# Editing a nanobody against an antibiotic biosynthesis monooxygenase

The target was an antibiotic biosynthesis monooxygenase from Phyllobacteriaceae.

Target sequence: MTQQKQRDWDRAPCAFFWEYKVAPEKAAEFEAFYGASGRWAQLYSRSDAFIRTELFRDPDDPTRYRTGDYWKSRDSFLEFLRDYSDPYDELGAECNEISQERTSAGMLLVEV

Starting nanobody, numbered sequentially along the chain: EVQLVESGGGLVQAGGSLRLSCVASGIVKSSIFQAWYRQPPGNERDWVATIIRRNTFYADSVKGRFTVSRDNAKNTLYLQMNSLEPEDTATYYCWDGTNNIWGQGTLVTVSS

The predicted pose of the binder on its target:
């Protein structure tokens, strides 16, 4: 990979996506943390580089959710992690106490 | 150039344990965002675990049995795998999201 390609990845808009299985009785709790206006999105919004969180439900399987966290660049998310490390670590610890099933994770370049 | 090398794979009986290591060399950026993936024979690559700063996230299929951790002094990412099952047989890859690079993989074979 050339240095120019590496820089393009570092500065291109990206989304971090996750897939979850969520029992219907847990959906409200899940959305309070992971939804478009949830606690993670609220924390991310303290950075000018955060764009949005989107929440998707599978129309054929109401227990399947996907989230996308959109950032102006991968580098900007890494800056957020450095600049807001304490509240990030604290919210992560709270979420570890919440029962949830994750089935996949990844990162994509996106157009915003 | 940053390179990742996995090690610690091998043949192990069901119920056994292995610890995988992923050593990074030539680091340009602090590695605060890393993950493990695995590719079972004849199948697609699956997400296993992610560590972002101090927060760890696990695929439901490995939660409670696998532990991801880091040794920052050694620039090494670990995957401790306990209670191994034949379904855990795969080539395991580390991914460094800070530098967006993959290792070459280490094979884990779990026999009955």
């Amino acid at each position: 990979m050339t240095q120019q390609k590496q820089r393009d990845w570092d500065r291109a808009p990206c989304a971090f996506f996750w897939e979850y299985k969520v029992a219907p009785e847990k959906a409200a709790e899940f959305e309070a943390f992971y939804g478009a206006s949830g606690r993670w999105a609220q924390l991310y919004s303290r950075s000018d580089a955060f764009i949005r969180t989107e929440l998707f439900r599978d129309p054929d399987d109401p227990t399947r959710y996907r989230t996308g966290d959109y950032w102006k660049s991968r580098d900007s998310f890494l800056e957020f992690l450095r600049d807001y490390s304490d509240p990030y670590d604290e919210l992560g610890a709270e979420c570890n106490e919440i029962s949830q099933e994750r089935t996949s994770a990844g990162m994509l370049l996106v157009e915003v | 150039e940053v390179q990742l090398v996995e090690s610690g794979g091998g043949l192990v009986q069901a119920g056994g344990s292995l610890r995988l290591s992923c050593v990074a060399s030539g680091i340009v950026k602090s590695s605060i965002f890393q993950a493990w993936y695995r590719q079972p024979p004849g199948n697609e690559r699956d997400w296993v675990a992610t560590i972002i700063r101090r927060n760890t996230f696990y695929a439901d299929s490995v939660k409670g049995r696998f532990t991801v951790s880091r040794d920052n002094a050694k620039n090494t990412l670990y995957l401790q795998m306990n209670s191994l099952e034949p379904e855990d047989t795969a080539t395991y890859y580390c991914w460094d999201g800070t530098n967006n690079i993959w290792g070459q993989g280490t094979l884990v074979t779990v026999s009955s």

Every structure and binding effect described here was predicted by computation, not measured.

## 1. Arg54 to Lys, Phe57 to Leu

In the binder's CDR2 loop, Arg54 formed a salt bridge with target Asp89, and Phe57 packed against target Trp18 and Arg102. With both edits in place, the mutant was predicted to outbind the starting design and became the reference, the design to beat.

Lys54 touched Asp89 without the bridge, Leu57 kept the same partners, and binder Thr50 lost contact with Trp18. These contacts did not explain the gain.

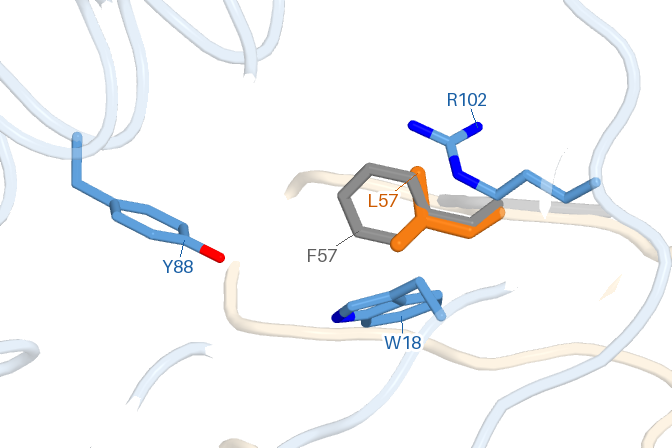
Binder Phe57 (old side chain, gray) to Leu (new, orange), with target Trp18, Tyr88 and Arg102 in blue. Only one of the repeated predictions is pictured each time, with dashes for its possible hydrogen bonds; the description keeps to bonds found in a majority of the models.

## 2. Leu57 to Met, Gly97 to Leu, Asn100 to Glu

Binder Leu57 lay against target Trp18 and Arg102. In CDR3, Gly97 hydrogen-bonded through its backbone to target Arg74, which Asn100 also touched. The computed comparison came out positive for binding, and all three edits entered the reference.

Leu97 kept the backbone bond and added packing against target Phe16, Arg74 and Met107. Glu100 formed a salt bridge with Arg74, while Met57 rested on Arg102. Covering a hydrophobic patch and pairing opposite charges could both have helped, though their shares were unresolved.

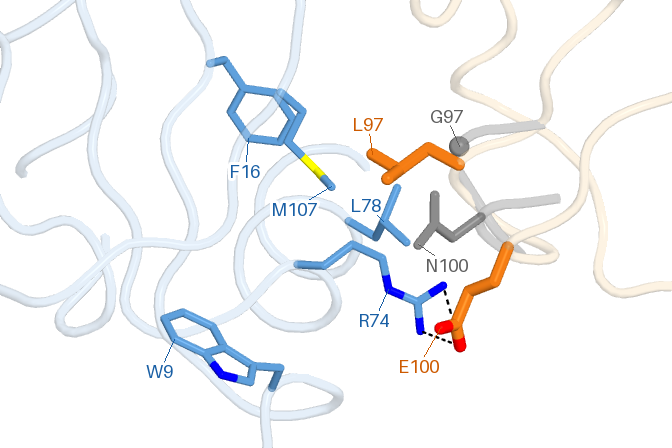
Binder Gly97 to Leu and Asn100 to Glu, with target Phe16, Arg74 and Met107.

## 3. Leu97 to Tyr

Binder Leu97 packed against target Phe16, Arg74 and Met107, with its backbone bonded to Arg74. In a word, the prediction for tyrosine was "worse", and leucine stayed.

Tyr97 reached only Met107 and lost the backbone bond. Its long, rigid ring probably could not settle where the branched leucine had fitted.

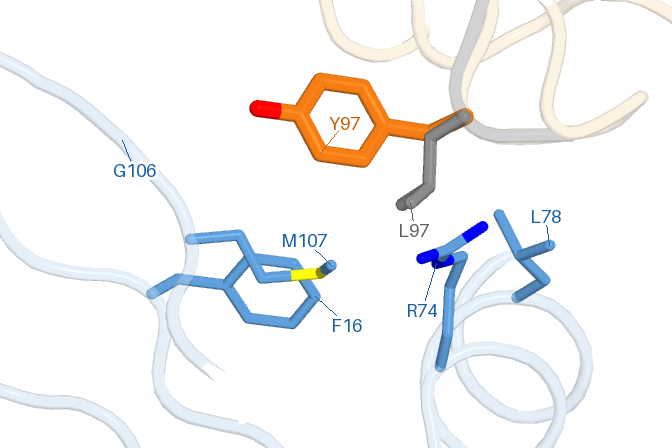
Binder Leu97 to Tyr, with target Phe16, Arg74 and Met107.

## 4. Ala59 to His

Ala59, in the binder's CDR2, only grazed target Arg102. Grafting histidine onto the reference improved its predicted grip, and the edit was carried forward.

His59 packed against target Thr103 and hydrogen-bonded to its backbone. Histidine apparently supplied the reach and polar nitrogen that alanine lacked for engaging this strand.

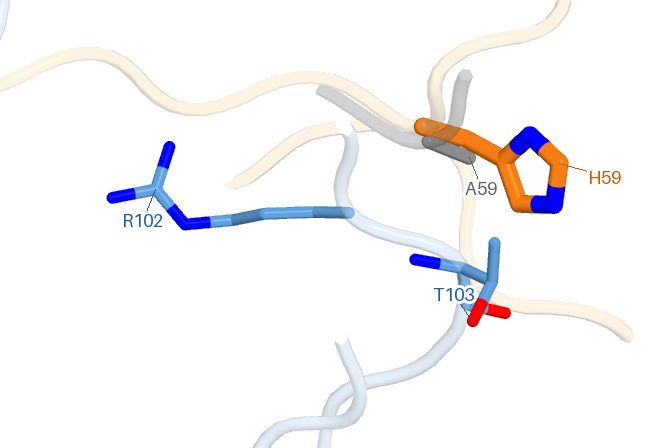
Binder Ala59 to His, with target Arg102 and Thr103.

## 5. Phe33 to Leu, Asn55 to Ser

Phe33, in the binder's CDR1, packed against target Phe16 and Phe77. Asn55, in CDR2, brushed target Trp40, Tyr88, Gly92 and Asn96. With these edits, the mutant was predicted to fall far short of the reference and was dropped.

Leu33 left both aromatic partners for Met107, and Ser55 only skimmed Gly92. Binder Trp47 also lost target Trp18, and His59 lost Thr103. Removing the ring may have unsettled the wider interface, although the serine could have contributed.

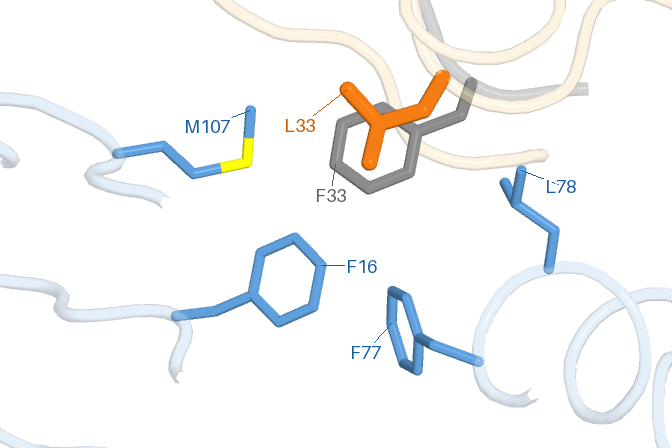
Binder Phe33 to Leu, with target Phe16, Phe77 and Met107.

## 6. Lys54 to Gly, Met57 to Phe

Binder Lys54 touched target Asp89, and Met57 by now contacted both Trp18 and Arg102 on the target. The computed effect was negative for binding, so neither edit was kept.

Gly54 made no stable contact. Phe57 retained methionine's partners, but binder Thr50 and Ile32 lost target Trp18 and Arg82, respectively. Either removing a positive charge near Asp89 or restoring the stiff ring could have been responsible.

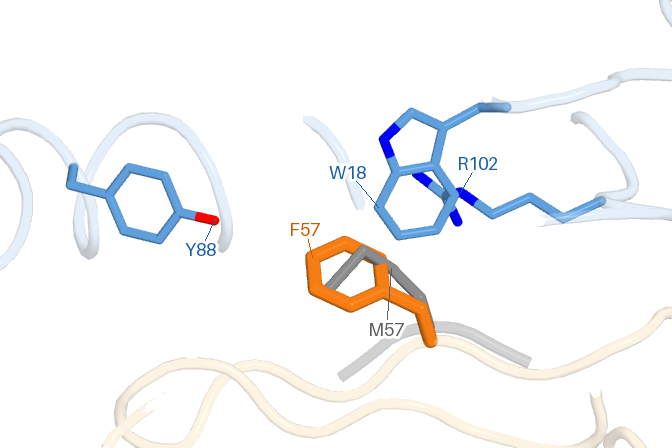
Binder Met57 to Phe, with target Trp18, Tyr88 and Arg102.

## 7. Arg53 to Tyr

Arg53, in the binder's CDR2, lay along Leu81 and Ser85 of a target helix and formed a salt bridge with Asp89. The predicted verdict on tyrosine was "much worse", and arginine remained.

The mutant could not be placed reliably on the target, leaving no contacts to interpret. A broad ring may have been hard to accommodate against this helix.

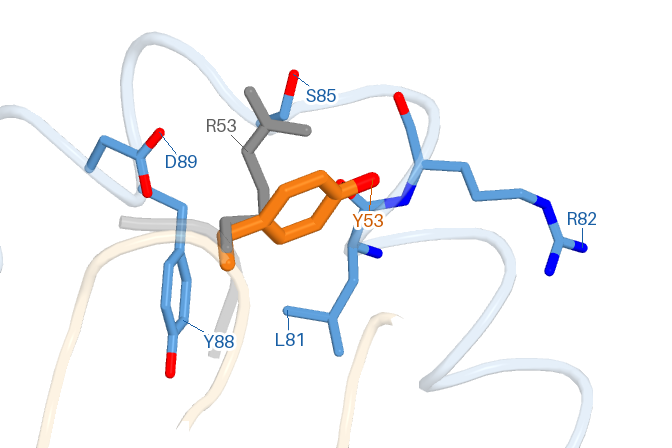
Binder Arg53 to Tyr, with target Leu81, Ser85 and Asp89.

## 8. Arg53 to Lys

This edit preserved the positive charge with which binder Arg53 paired with target Asp89 while resting on Leu81 and Ser85. Introducing lysine loosened the predicted grip, and the reference stood.

Lys53 packed against Leu81, Ser85 and Tyr88 and hydrogen-bonded to Ser85, while the backbone of binder Lys54 bonded to Asp89. The salt bridge was gone, however. Charge alone apparently could not reproduce the fit of arginine's longer, forked side chain.

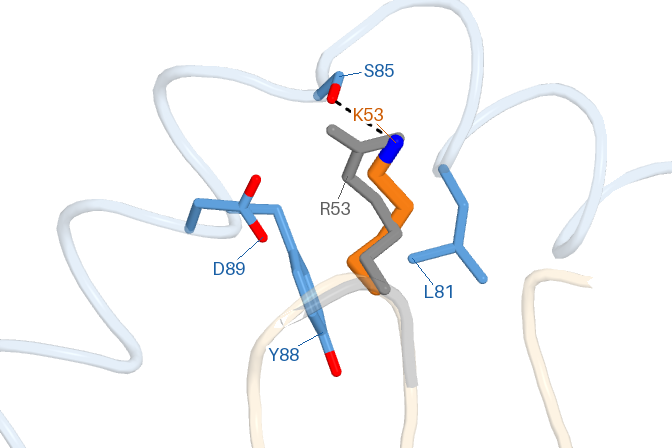
Binder Arg53 to Lys, with target Leu81, Ser85, Tyr88 and Asp89.

## 9. Phe33 to Tyr, Leu97 to Gly

Binder Phe33 and Leu97 both touched target Phe16, with Phe33 also meeting Phe77 and Leu97 meeting Arg74 and Met107. Carrying both edits, the mutant was expected to bind far more weakly than the reference and was discarded.

Tyr33 kept its aromatic partners and added Leu78, whereas Gly97 retained only the backbone bond to Arg74. Lost leucine packing was a plausible cause, as was placing a hydroxyl in a hydrophobic patch.

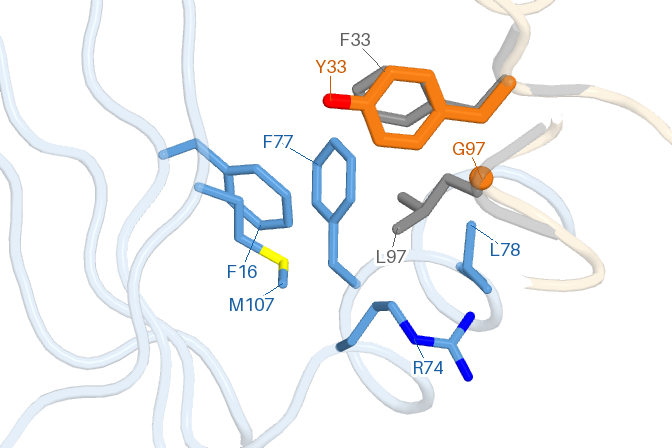
Binder Phe33 to Tyr and Leu97 to Gly, with target Phe16, Arg74, Phe77 and Met107.

## 10. Phe33 to His

Here the binder ring contacting target Phe16 and Phe77 was changed alone. The computed result was strongly negative for binding, and phenylalanine was retained.

No dependable bound structure emerged. Histidine is aromatic but smaller and more polar. Together with the leucine and tyrosine mutants, this suggested a site suited to a fully nonpolar ring.

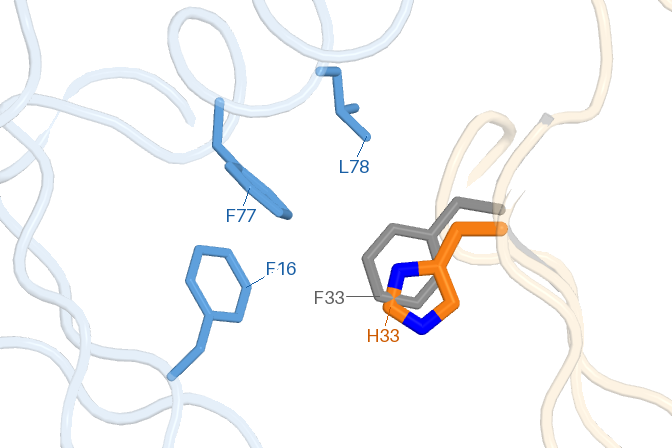
Binder Phe33 to His, with target Phe16, Phe77 and Leu78.

## 11. Thr50 to Ser

Thr50, in the binder's CDR2, packed against target Trp18. The prediction for serine was best summed up as "neutral", and the reference was unchanged.

Lacking threonine's methyl group, Ser50 only grazed Trp18. That contact probably mattered little, perhaps because binder Trp47 and Met57 also covered the ring.

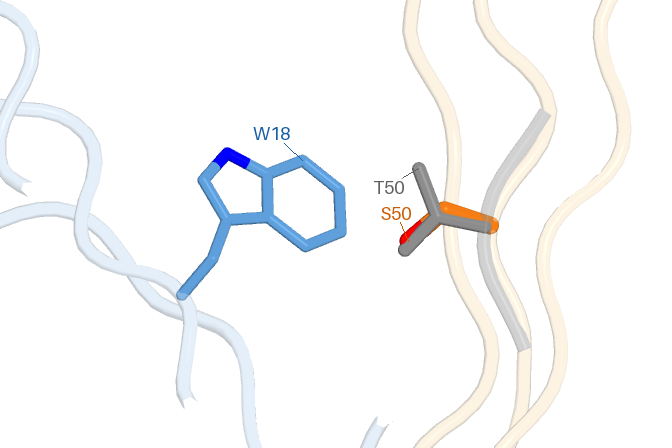
Binder Thr50 to Ser, with target Trp18.

## 12. Ile32 to Leu

Ile32, in the binder's CDR1, rested on target Leu78, Leu81 and Arg82. Swapping in leucine left the predicted grip about the same, and isoleucine stayed.

Leu32 kept only Leu81. Shedding the other partners at no clear cost suggested that this position did not depend on a precise fit.

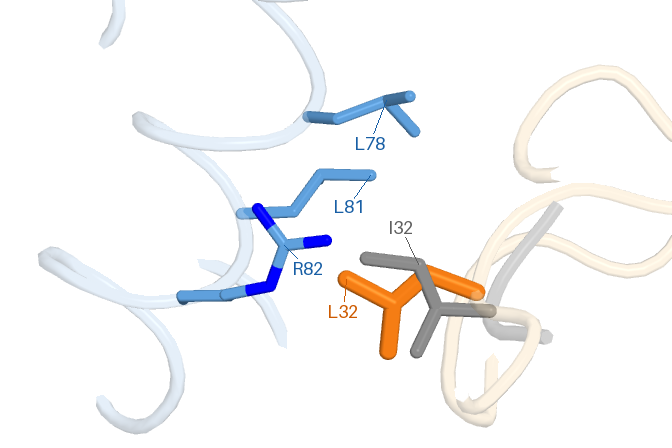
Binder Ile32 to Leu, with target Leu78, Leu81 and Arg82.

## 13. Ile52 to Pro, Asn55 to Glu, Leu97 to Phe

In the binder's CDR2, Ile52 packed against target Leu81 and Tyr88, and Asn55 lightly touched the surface around target Gly92. Binder Leu97 covered target Phe16, Arg74 and Met107. With all three edits, the mutant was predicted to underperform the reference badly and was set aside.

Its position on the target was too uncertain to assign contacts. Proline might have distorted CDR2, glutamate might have been repelled by target Asp89, or phenylalanine might have fitted poorly, as tyrosine seemed to at 97.

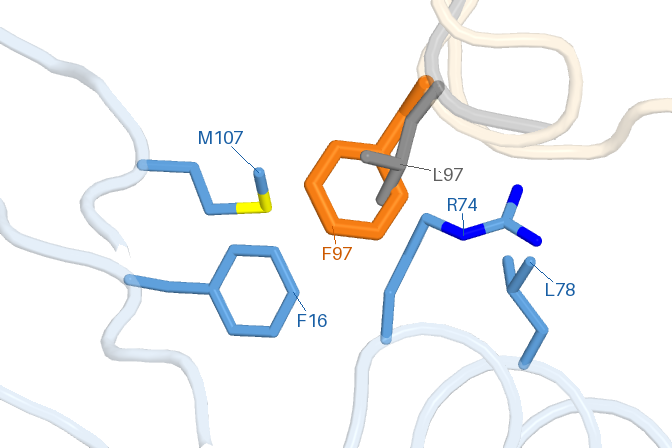
Binder Leu97 to Phe, overlaid on the reference pose, with target Phe16, Arg74 and Met107.

## 14. Arg53 to Leu, Asn55 to Tyr, Met57 to Gln

Binder Arg53 bridged to target Asp89, Asn55 skimmed the area around target Gly92, and Met57 lay on target Trp18 and Arg102. The computed balance was negative for binding, and none of the edits was adopted.

Leu53 packed against Leu81, Ser85 and Tyr88 without the bridge. Tyr55 spread across Trp40, Tyr88, Gly92, Cys95 and Asn96, and both it and Gln57 hydrogen-bonded to Arg102. These additions may not have repaid the lost bridge and the cost of stripping water from polar groups.

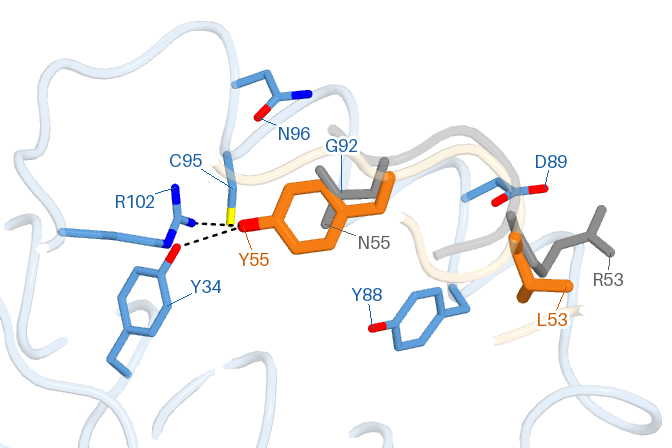
Binder Arg53 to Leu and Asn55 to Tyr, with target Tyr88, Asp89, Gly92 and Arg102.

## 15. Lys29 to Gly

Lys29, in the binder's CDR1, sat near the similarly charged target Arg74. The one-word prediction for glycine was "neutral", so lysine remained.

Gly29 had no lasting target contact, and binder Ile32 lost target Arg82. Any repulsion from the lysine was probably weak, or its removal was offset by the lost packing.

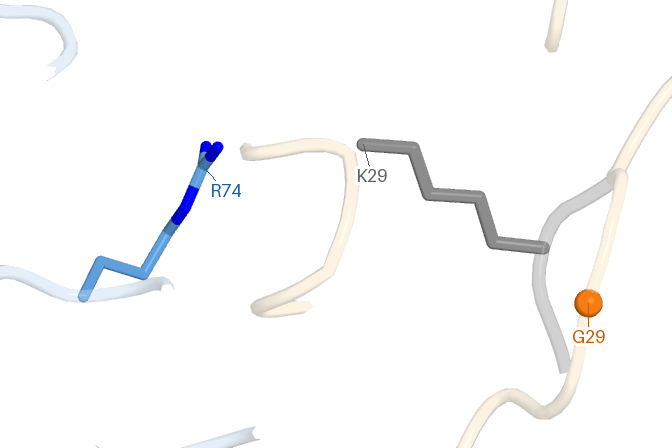
Binder Lys29 to Gly, with target Arg74.

## 16. Ser30 to Thr, Ile32 to Ser

In the binder's CDR1, Ser30 brushed target Arg82, while Ile32 packed against Leu78, Leu81 and Arg82. Grafting both edits onto the reference left its modelled grip essentially unchanged, and they were not retained.

Thr30 made no consistent contact, and Ser32 only skimmed the two leucines. Tolerance of a small polar residue reinforced the impression that position 32 contributed little, unlike its neighbour Phe33.

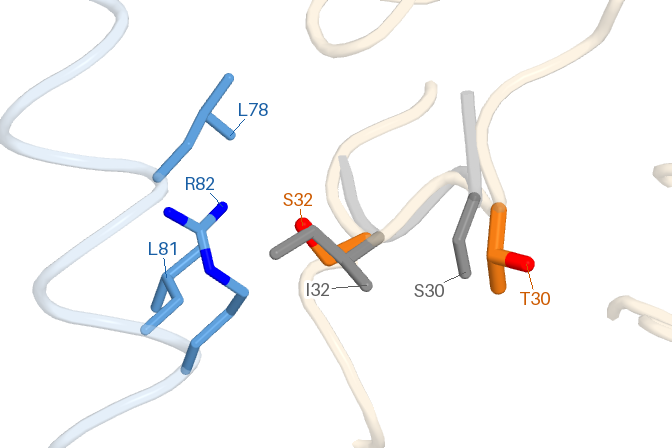
Binder Ser30 to Thr and Ile32 to Ser, with target Leu78, Leu81 and Arg82.

## 17. Ser30 to Lys, Lys54 to Arg, His59 to Ala

Binder Ser30 grazed target Arg82, Lys54 touched target Asp89, and His59 bonded to the backbone of target Thr103. So edited, the mutant was predicted to bind less well than the reference, which was kept.

Lys30 made only glancing contact with Arg82, and Arg54 regained its salt bridge to Asp89, but Ala59 lost Thr103. Since histidine alone had improved the prediction in mutant 4, its removal was the likeliest cause.

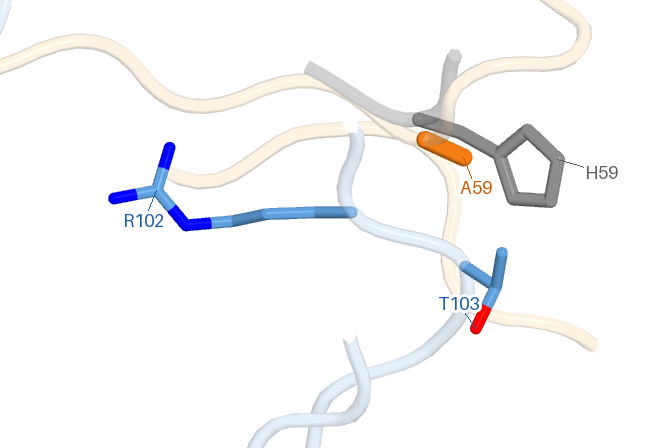
Binder His59 to Ala, with target Arg102 and Thr103.

## 18. Arg53 to Ile, Asn55 to Met, Tyr58 to Pro

Within the binder's CDR2, Arg53 paired with target Asp89, Asn55 lay loosely near target Gly92, and Tyr58 brushed target Arg102. The computed outcome was flat for binding, and the reference held.

Ile53 packed against Leu81, Ser85, Tyr88 and Asp89, Met55 against Trp40, Tyr88, Gly92 and Cys95, and Pro58 still only brushed Arg102. The backbones of binder Lys54 and Thr56 gained hydrogen bonds to target Asp89 and Asn96, respectively. Together these may have compensated for the salt bridge, which was evidently dispensable in this combination.

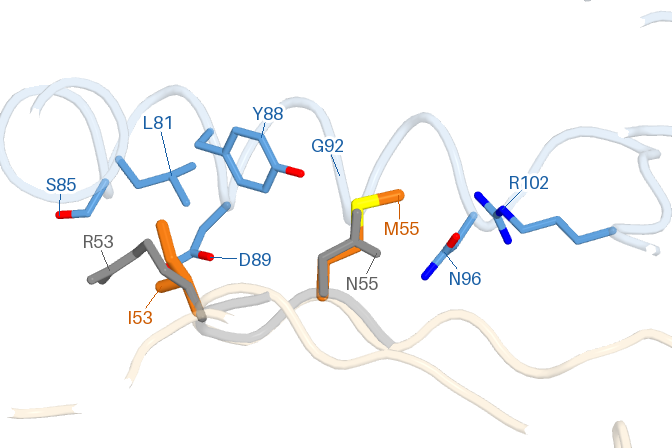
Binder Arg53 to Ile and Asn55 to Met, with target Leu81, Tyr88, Asp89 and Gly92.

## 19. Lys29 to Asp, Asn55 to Ile, Glu100 to Trp

Binder Lys29 lay near target Arg74, Glu100 formed a salt bridge with that arginine, and Asn55 skimmed target Tyr88 and Gly92. The predicted verdict was "worse", and the edits were left out.

Asp29 found no steady partner despite its negative charge. Ile55 packed against Tyr88, Asp89 and Gly92, while Trp100 left Arg74 for Met107. Losing the salt bridge plausibly outweighed the new packing, though no edit was isolated.

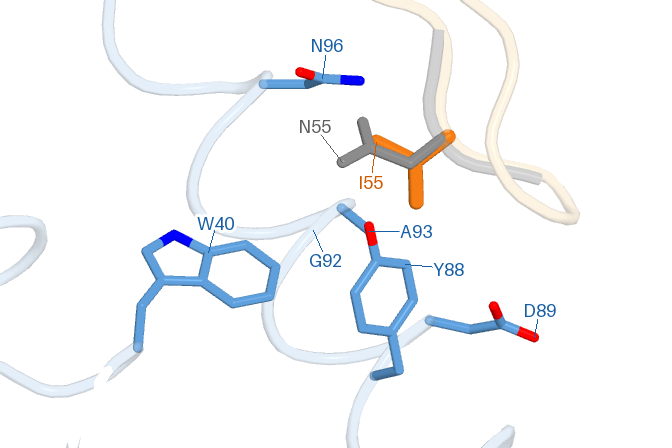
Binder Asn55 to Ile, with target Tyr88, Asp89 and Gly92.

## The final design

Mutant 4 was the best overall, with a confidently modelled interface and far better predicted binding than the start. It carried Arg54 to Lys, Phe57 to Met, Ala59 to His, Gly97 to Leu and Asn100 to Glu.

Final sequence: EVQLVESGGGLVQAGGSLRLSCVASGIVKSSIFQAWYRQPPGNERDWVATIIRKNTMYHDSVKGRFTVSRDNAKNTLYLQMNSLEPEDTATYYCWDLTNEIWGQGTLVTVSS

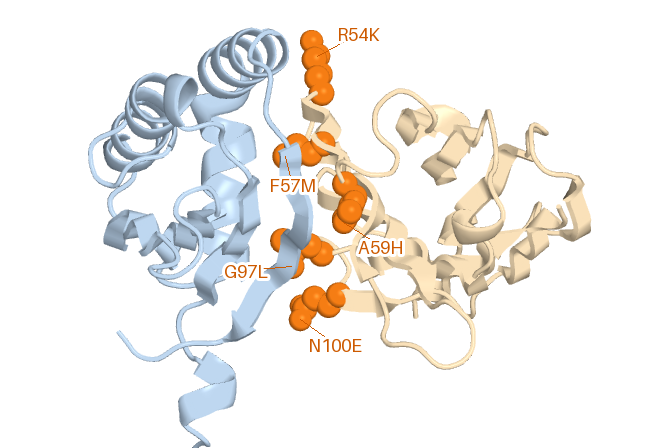
The final complex, with the target pale blue, the binder pale orange and side chains differing from the start as orange spheres.

## What the target wants from a binder

The predictions favored nonpolar cover around target Phe16, Phe77 and Met107, supplied by binder Phe33 and Leu97. Beside this patch, target Arg74 paired with binder Glu100 and bonded to the backbones of Leu97 and Thr98.

Along the target helix bearing Leu81 and Asp89, the models favored binder Arg53, flanked by Ile52 and Lys54. Isoleucine at 53 broke even only with accompanying edits. On the target's strands, they favored binder His59 bonding to Thr103, with flexible Met57 over Trp18 and Arg102. Binder framework residues Tyr37, Trp47, Asp60 and Lys63 also contacted the target from Gln100 to Ala105, but were never varied.

Binder positions 29, 30, 32 and 50 appeared tolerant, and extra packing at 55 never came with a net predicted gain. The predictions argued against replacing Phe33, putting tyrosine at 53 or 97, substituting lysine for Arg53, or giving up the bonds made by His59 and Glu100.